The site on biphenyl 2,3-dioxygenase, from Enterobacterales, posed a problem of mixed chemistry. A β-strand offered backbone hydrogen bonds, the nonpolar side chains between it and a neighbouring helix offered a surface to bury, and acidic and basic groups ringed both. A binder had to cover the nonpolar patch without leaving nearby polar groups stranded from water and partners.

Target sequence: MELKITATPSQHDLDEIRLGLKAYNDQFFDADVIKALGIFVVNEQGRKLAGLTGSTTGNWLRIDMLWVSEALRGEGVGSQLIKAAESEARSRGCRFSQVDTASFQARPFYEKQGYQLRFSLDNYLHHYQRHYLTKALIEEP

Starting sequence of the 63-residue minibinder: PKIIIDRIYKTKEEFERARANGKKRVKEMAEDFRKRGKRVEVEEYIYIDKKGKYHLRHVIDFR

Structures and outcomes were computed, not measured, so each change in binding was a model's estimate of interface quality.

In the starting design, binder Lys2 and Ile4 paired through their backbones with target Val42 and Phe40, while binder Ile3 and Phe62 rested on target Val41. The binder's first helix laid Arg25, Met29 and Phe33 against the target helix carrying Val77 and Gln80. Each candidate was built from, and compared with, the template, meaning the best design up to that point. All substitutions were in the binder.

The first candidate, isoleucine 5 to methionine, underperformed the template in silico by a wide margin. Ile5, on the binder's first strand, had only grazed target Ile39 and Ala84, and the variant could not be placed reliably. Methionine is more flexible and less strand-favoring than isoleucine, which may have mattered in this background, but so light a contact did not explain the loss.

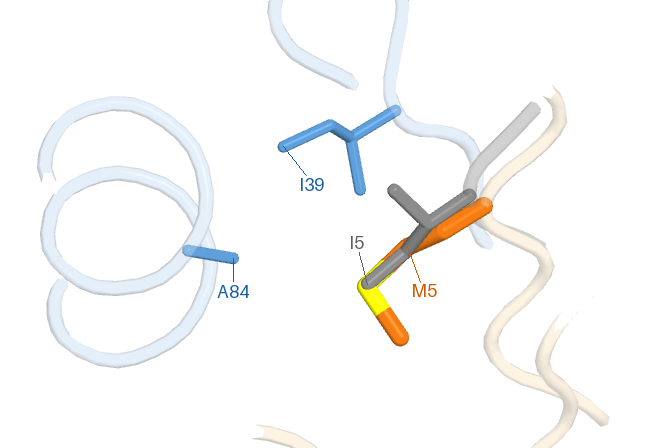
Isoleucine 5 to methionine beside target Ile39 and Ala84, with the old side chain gray, the new one orange and target residues blue. Dashes in these pictures mark polar contacts in a single prediction; some don't hold up in repeat predictions, and the text doesn't count them.

Combining isoleucine 3 to valine with isoleucine 5 to methionine also underperformed heavily. Ile3 had lain against target Val41, and valine offers less surface for that contact, but no dependable complex emerged. Because Met5 alone had done the same, the effect of Val3 remained unknown.

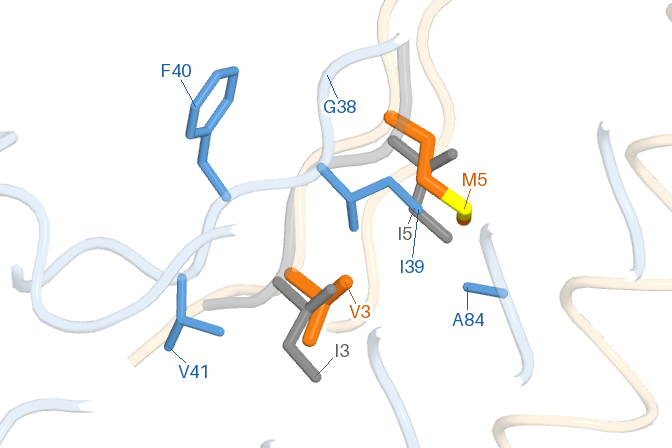
Isoleucine 3 to valine and isoleucine 5 to methionine, with target Gly38, Ile39, Phe40, Val41 and Ala84.

Lysine 2 to leucine with isoleucine 3 to proline fell far short in silico. The template's backbone bond to target Val42 and its packing on target Val41 gave way to an uncertain placement. Proline lacks an amide hydrogen and distorts strands, making it a plausible cause, although the substitutions were not separated.

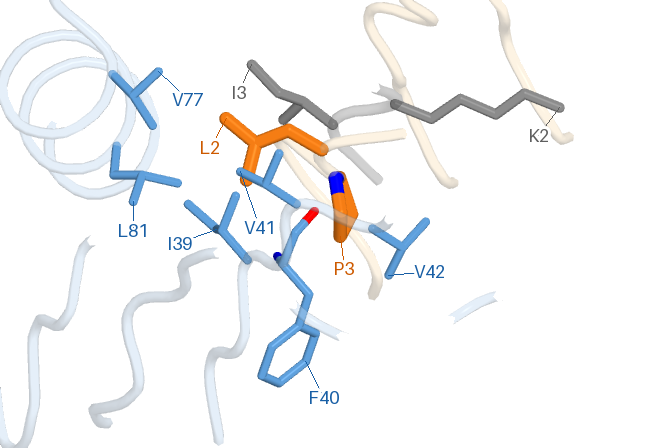
Lysine 2 to leucine and isoleucine 3 to proline, overlaid on the template's pose, with target Ile39 to Val42, Val77 and Leu81.

With glutamate 14 to lysine, the candidate underperformed. Glu14, in the binder's first helix, had lightly touched target Lys35, whereas Lys14 made no lasting contact. The charge reversal probably removed a favorable attraction and may have added repulsion.

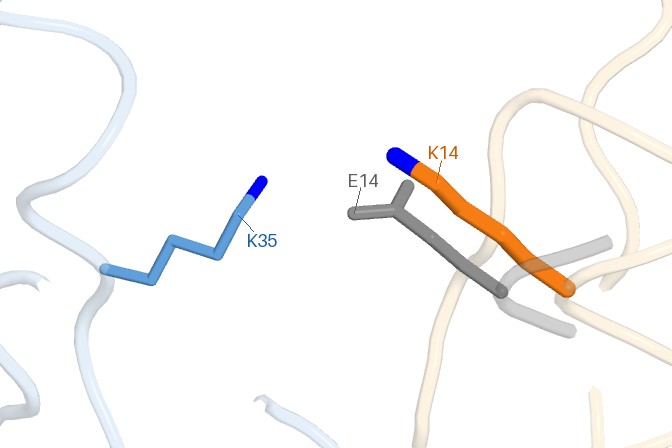
Glutamate 14 to lysine near target Lys35.

Proline 1 to leucine together with arginine 19 to isoleucine underperformed severely. Pro1 had skimmed target Val41, Val42, Leu49 and Leu72, while helical Arg19 had no regular partner on the target. The variant found no convincing position, and the contacts did not show which substitution was responsible.

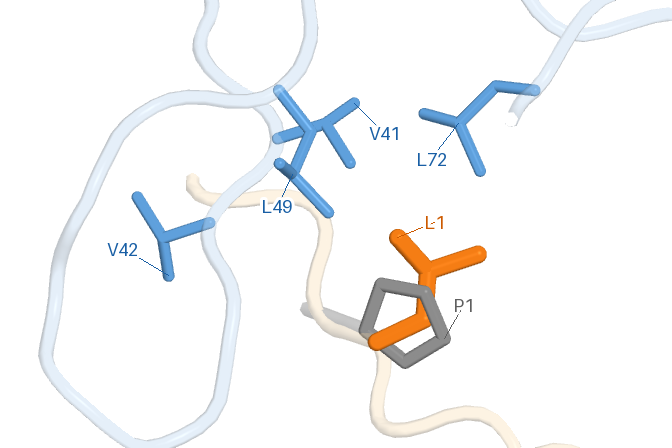
Proline 1 to leucine with target Val41, Val42, Leu49 and Leu72.

Tyrosine 9 to tryptophan underperformed in silico. Tyr9, on the first strand, had hydrogen-bonded to target Glu88, whereas the larger indole leaned on target Arg92. Binder Arg7 gained a salt bridge to that glutamate, but this apparently did not make up for the lost hydroxyl bond.

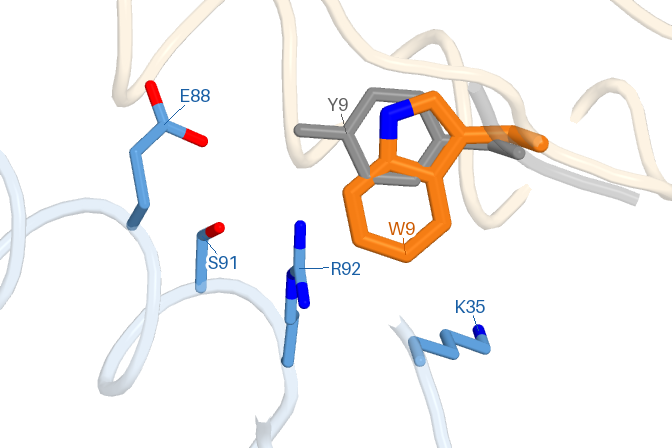
Tyrosine 9 to tryptophan with target Lys35, Glu88, Ser91 and Arg92.

The template also outperformed a candidate carrying glutamate 14 to glycine. The light contact with target Lys35 disappeared, although binder Arg7 again bridged to target Glu88. Glycine can weaken a helix, but since lysine had also fared worse here, loss of the carboxylate was the simplest shared explanation.

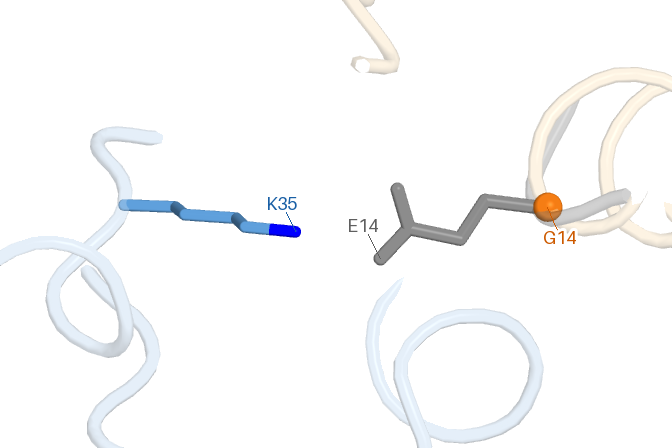
Glutamate 14 to glycine near target Lys35.

Alanine 20 to lysine with glycine 22 to alanine performed on a par with the template, which was retained. Neither helical position engaged the target consistently before or after, in keeping with the unchanged result.

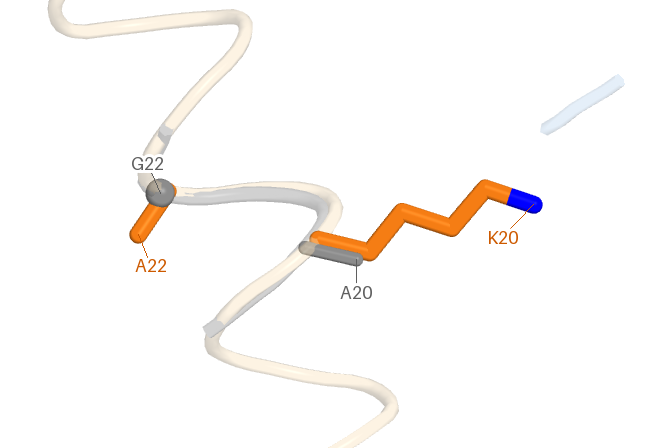
Alanine 20 to lysine and glycine 22 to alanine, with no target residue close enough to draw.

The pairing of proline 1 to alanine and arginine 17 to lysine underperformed. Ala1 still brushed target Val41 and Val42 but no longer reached target Leu49 and Leu72. In the helix, Lys17 sat more firmly on target Ser91 than Arg17 had. Reduced nonpolar coverage at the terminus was one possible cause, though neither substitution was tested alone.

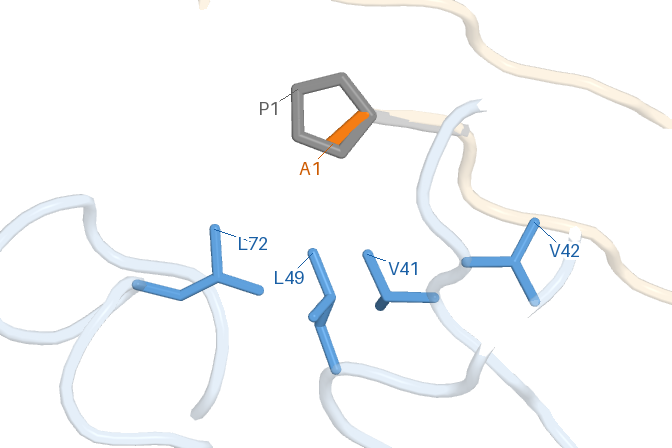
Proline 1 to alanine with target Val41, Val42, Leu49 and Leu72.

Arginine 25 to phenylalanine plus phenylalanine 62 to tyrosine likewise underperformed in silico. Phe25 preserved the arginine's packing along target Lys83, Ala84 and Ser87, but not its hydrogen bond to target Gln80. On the third strand, Tyr62 only skimmed target Val41, Leu72, Glu75 and Val77, where Phe62 had packed against the valines. Binder Phe33 and Arg36 lost their packing on target Val77 and Glu75, respectively, despite a new salt bridge from binder Arg63 to target Glu44. A hydroxyl may have suited the nonpolar patch poorly, but either substitution could have contributed.

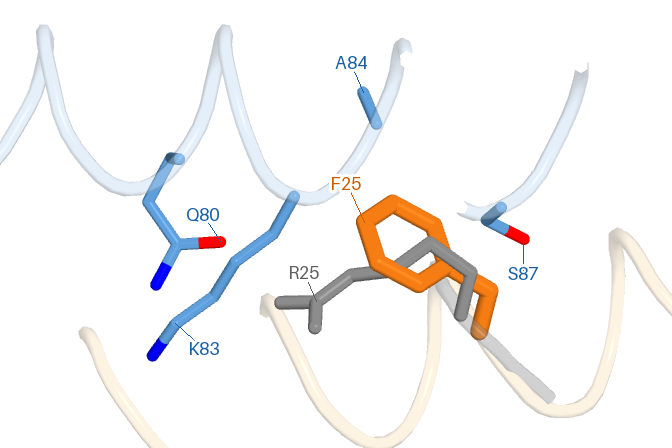
Arginine 25 to phenylalanine with target Gln80, Lys83, Ala84 and Ser87.

Isoleucine 8 to proline with isoleucine 60 to valine underperformed by a large margin. Neither strand residue had been in steady contact with the target, yet the complex became poorly defined. This suggested an effect on the binder's own sheet, where proline is usually disruptive.

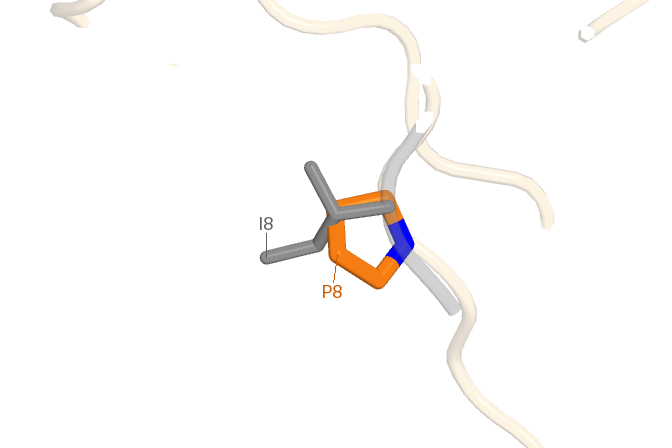
Isoleucine 8 to proline, with no target residue close enough to draw.

Phenylalanine 33 to asparagine, made alone, underperformed drastically. The ring had covered target Val77 and Gln80 from the binder's first helix, and without it no reliable pose was found. A small polar amide presumably could not replace that buried nonpolar surface.

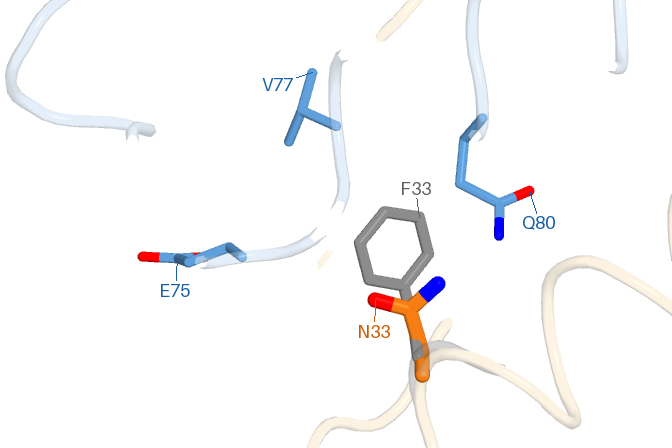
Phenylalanine 33 to asparagine, overlaid on the template's pose, with target Glu75, Val77 and Gln80.

Isoleucine 60 to valine on its own outperformed the template in silico and replaced it. Neither side chain kept contact with the target, so the interface offered no direct explanation; the smaller residue may have let the binder's core settle differently. The result also pointed to Pro8 as the liability in the earlier pair.

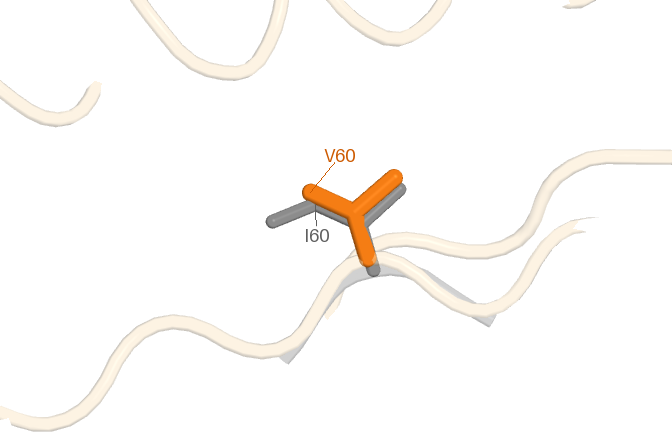
Isoleucine 60 to valine, with no target residue close enough to draw.

Against this Val60 template, proline 1 to phenylalanine with tyrosine 9 to asparagine underperformed sharply. Phe1 pressed on target Val41 and Leu72, which proline had only skimmed, but the short Asn9 lost the bond to target Glu88. Binder Phe62 also left target Val41 and Val77, and binder Arg36 lost a hydrogen bond to the backbone of target Glu75. The new ring may have displaced Phe62, though the change at position 9 could also have been costly.

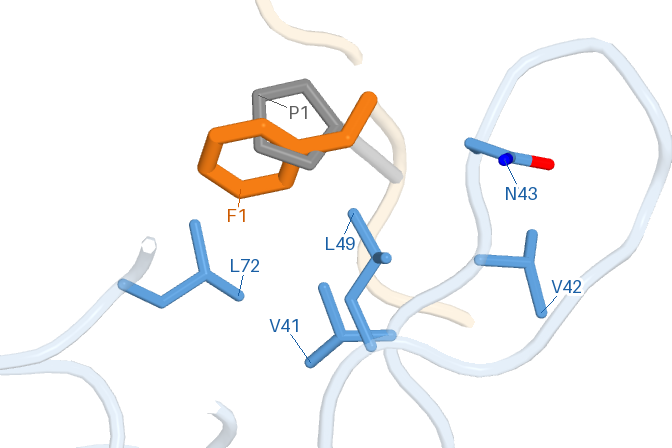
Proline 1 to phenylalanine with target Val41, Val42, Asn43, Leu49 and Leu72.

A similarly large shortfall in silico followed isoleucine 4 to glutamine with phenylalanine 33 to methionine. Gln4 kept both the backbone bond to target Phe40 and the packing on target Val42. Met33 held target Gln80 but not target Val77, which binder Phe62 also released, and binder Arg36 again lost its bond to target Glu75. Together with the asparagine result, this suggested a need for the ring at position 33, without clearing Gln4.

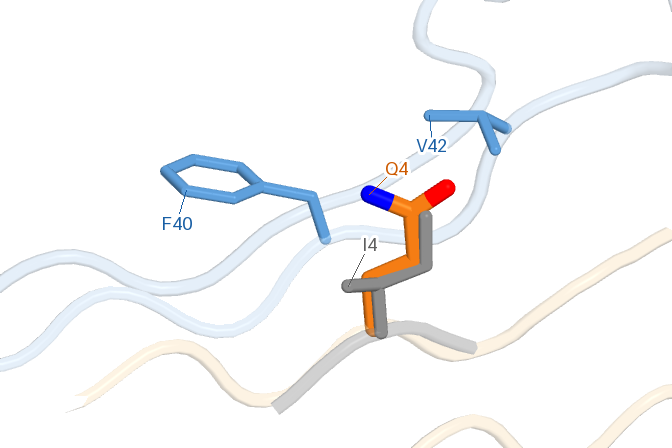
Isoleucine 4 to glutamine with target Phe40 and Val42.

Isoleucine 5 to methionine with alanine 20 to lysine outperformed the template, and both substitutions were carried forward. Met5 lay against target Ile39, as Ile5 had in this template, and Lys20 had no stable target partner, so the contacts did not account for the gain. Met5 had been strongly unfavorable in the starting design, which implied that its effect depended on Val60, Lys20 or both.

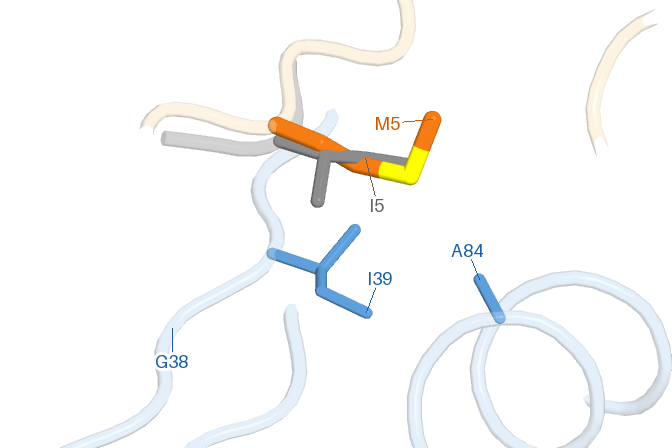
Isoleucine 5 to methionine with target Gly38, Ile39 and Ala84.

Arginine 17 to glutamine combined with lysine 38 to glutamine greatly underperformed the updated template. Arg17 had rested on target Ser91, and Lys38, in a binder loop, had formed a salt bridge with target Glu75. The variant had no well-defined pose. Removing positive charge from both ends of a largely acidic rim was a reasonable explanation, but the individual costs were unresolved.

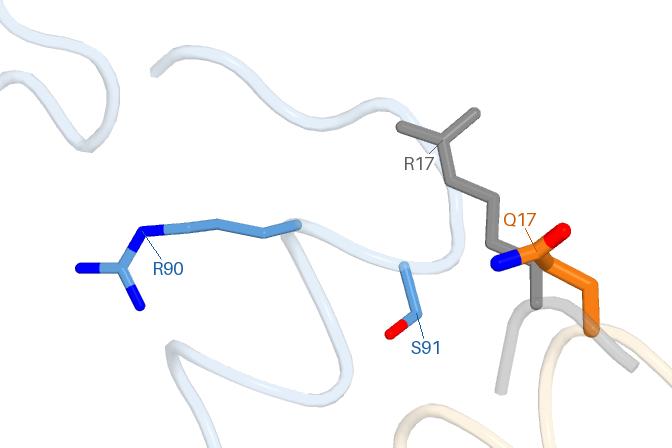
Arginine 17 to glutamine with target Arg90 and Ser91.

The candidate bearing isoleucine 3 to leucine and glutamate 31 to lysine outperformed in silico and became the template. Ile3 had packed on target Val41, whereas Leu3 also reached target Ile39 and Leu81. Binder Met5 gained packing on target Ala84 and binder Lys24 bonded to the backbone of target Pro141, while binder Ile4 lost its packing on target Val42. Leucine, which branches farther from the backbone, seemed to fit the patch more fully. Helical position 31 had no persistent contact in either form, but its charge reversal may also have helped.

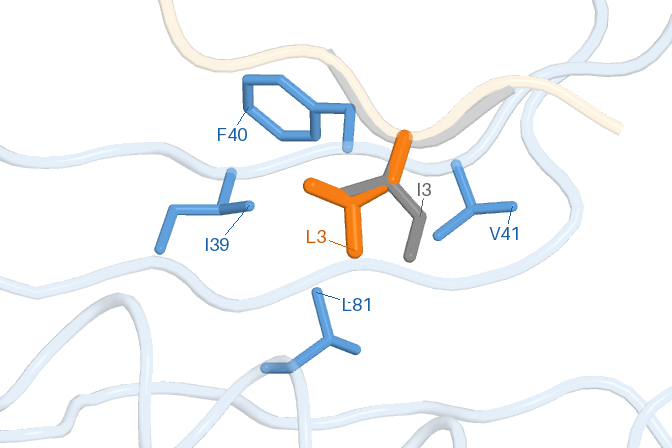
Isoleucine 3 to leucine with target Ile39, Phe40, Val41 and Leu81.

Arginine 25 to methionine roughly matched the template and was not adopted. Met25 stayed on target Ala84 and Ser87 but gave up the bond to target Gln80 and the packing on target Lys83. Binder Asp32 gained a salt bridge to that lysine and binder Met5 reached target Glu88, while binder Lys24 and Arg36 lost bonds to the backbone of target Pro141 and Gly74, respectively. These exchanges appeared to cancel, suggesting that the guanidinium was dispensable in this background.

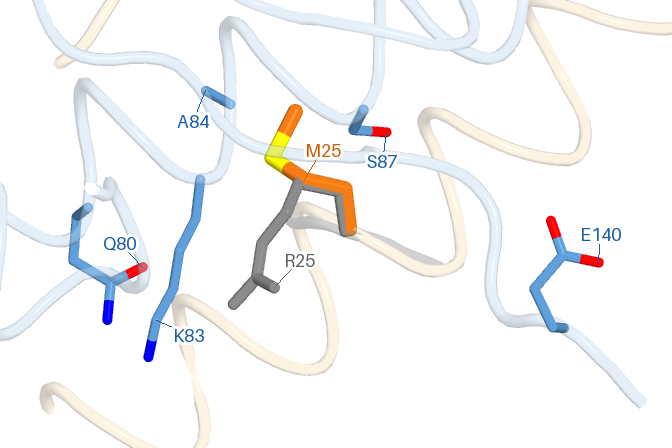
Arginine 25 to methionine with target Gln80, Lys83, Ala84, Ser87 and Glu140.

The best design overall carried Leu3, Met5, Lys20, Lys31 and Val60. It far outperformed the starting design in silico, and its interface was predicted with confidence.

Final sequence: PKLIMDRIYKTKEEFERARKNGKKRVKEMAKDFRKRGKRVEVEEYIYIDKKGKYHLRHVVDFR

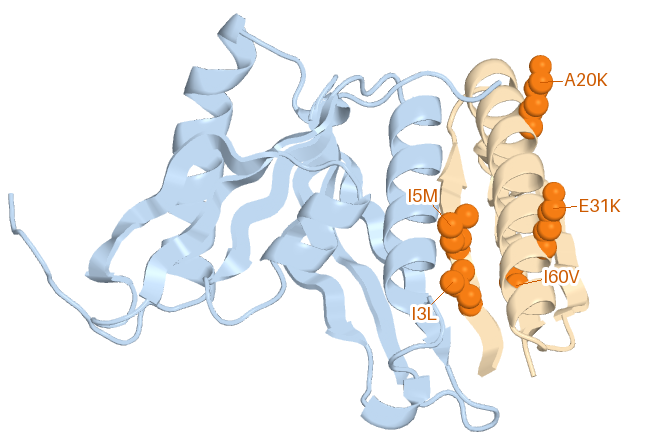
The whole final complex, with the target pale blue, the binder pale orange and side chains that differ from the start as orange spheres.

The predictions favored a binder that paired its backbone at positions 2 and 4 with target Val42 and Phe40, then filled the adjoining patch with nonpolar side chains. Leu3 covered target Ile39, Val41 and Leu81, while Met5 covered target Ile39 and Ala84 but was favored only alongside Val60 and Lys20. Phenylalanines at binder positions 33 and 62 enclosed target Val77, with the evidence strongest for position 33. Position 25 accepted either arginine or methionine along the target helix.

At the rim, the predictions favored complementary polar groups: binder Tyr9 and Arg7 at target Glu88, binder Glu14 at target Lys35, and binder Lys38 at target Glu75, although Arg7 and Lys38 were never varied alone. They argued against a small polar residue at position 33, loss of the acid at position 14 and replacement of Tyr9. Less certainly, since the evidence came from paired substitutions, they also disfavored proline within the first strand, changes to Pro1 and removal of the basic side chains at positions 17 and 38.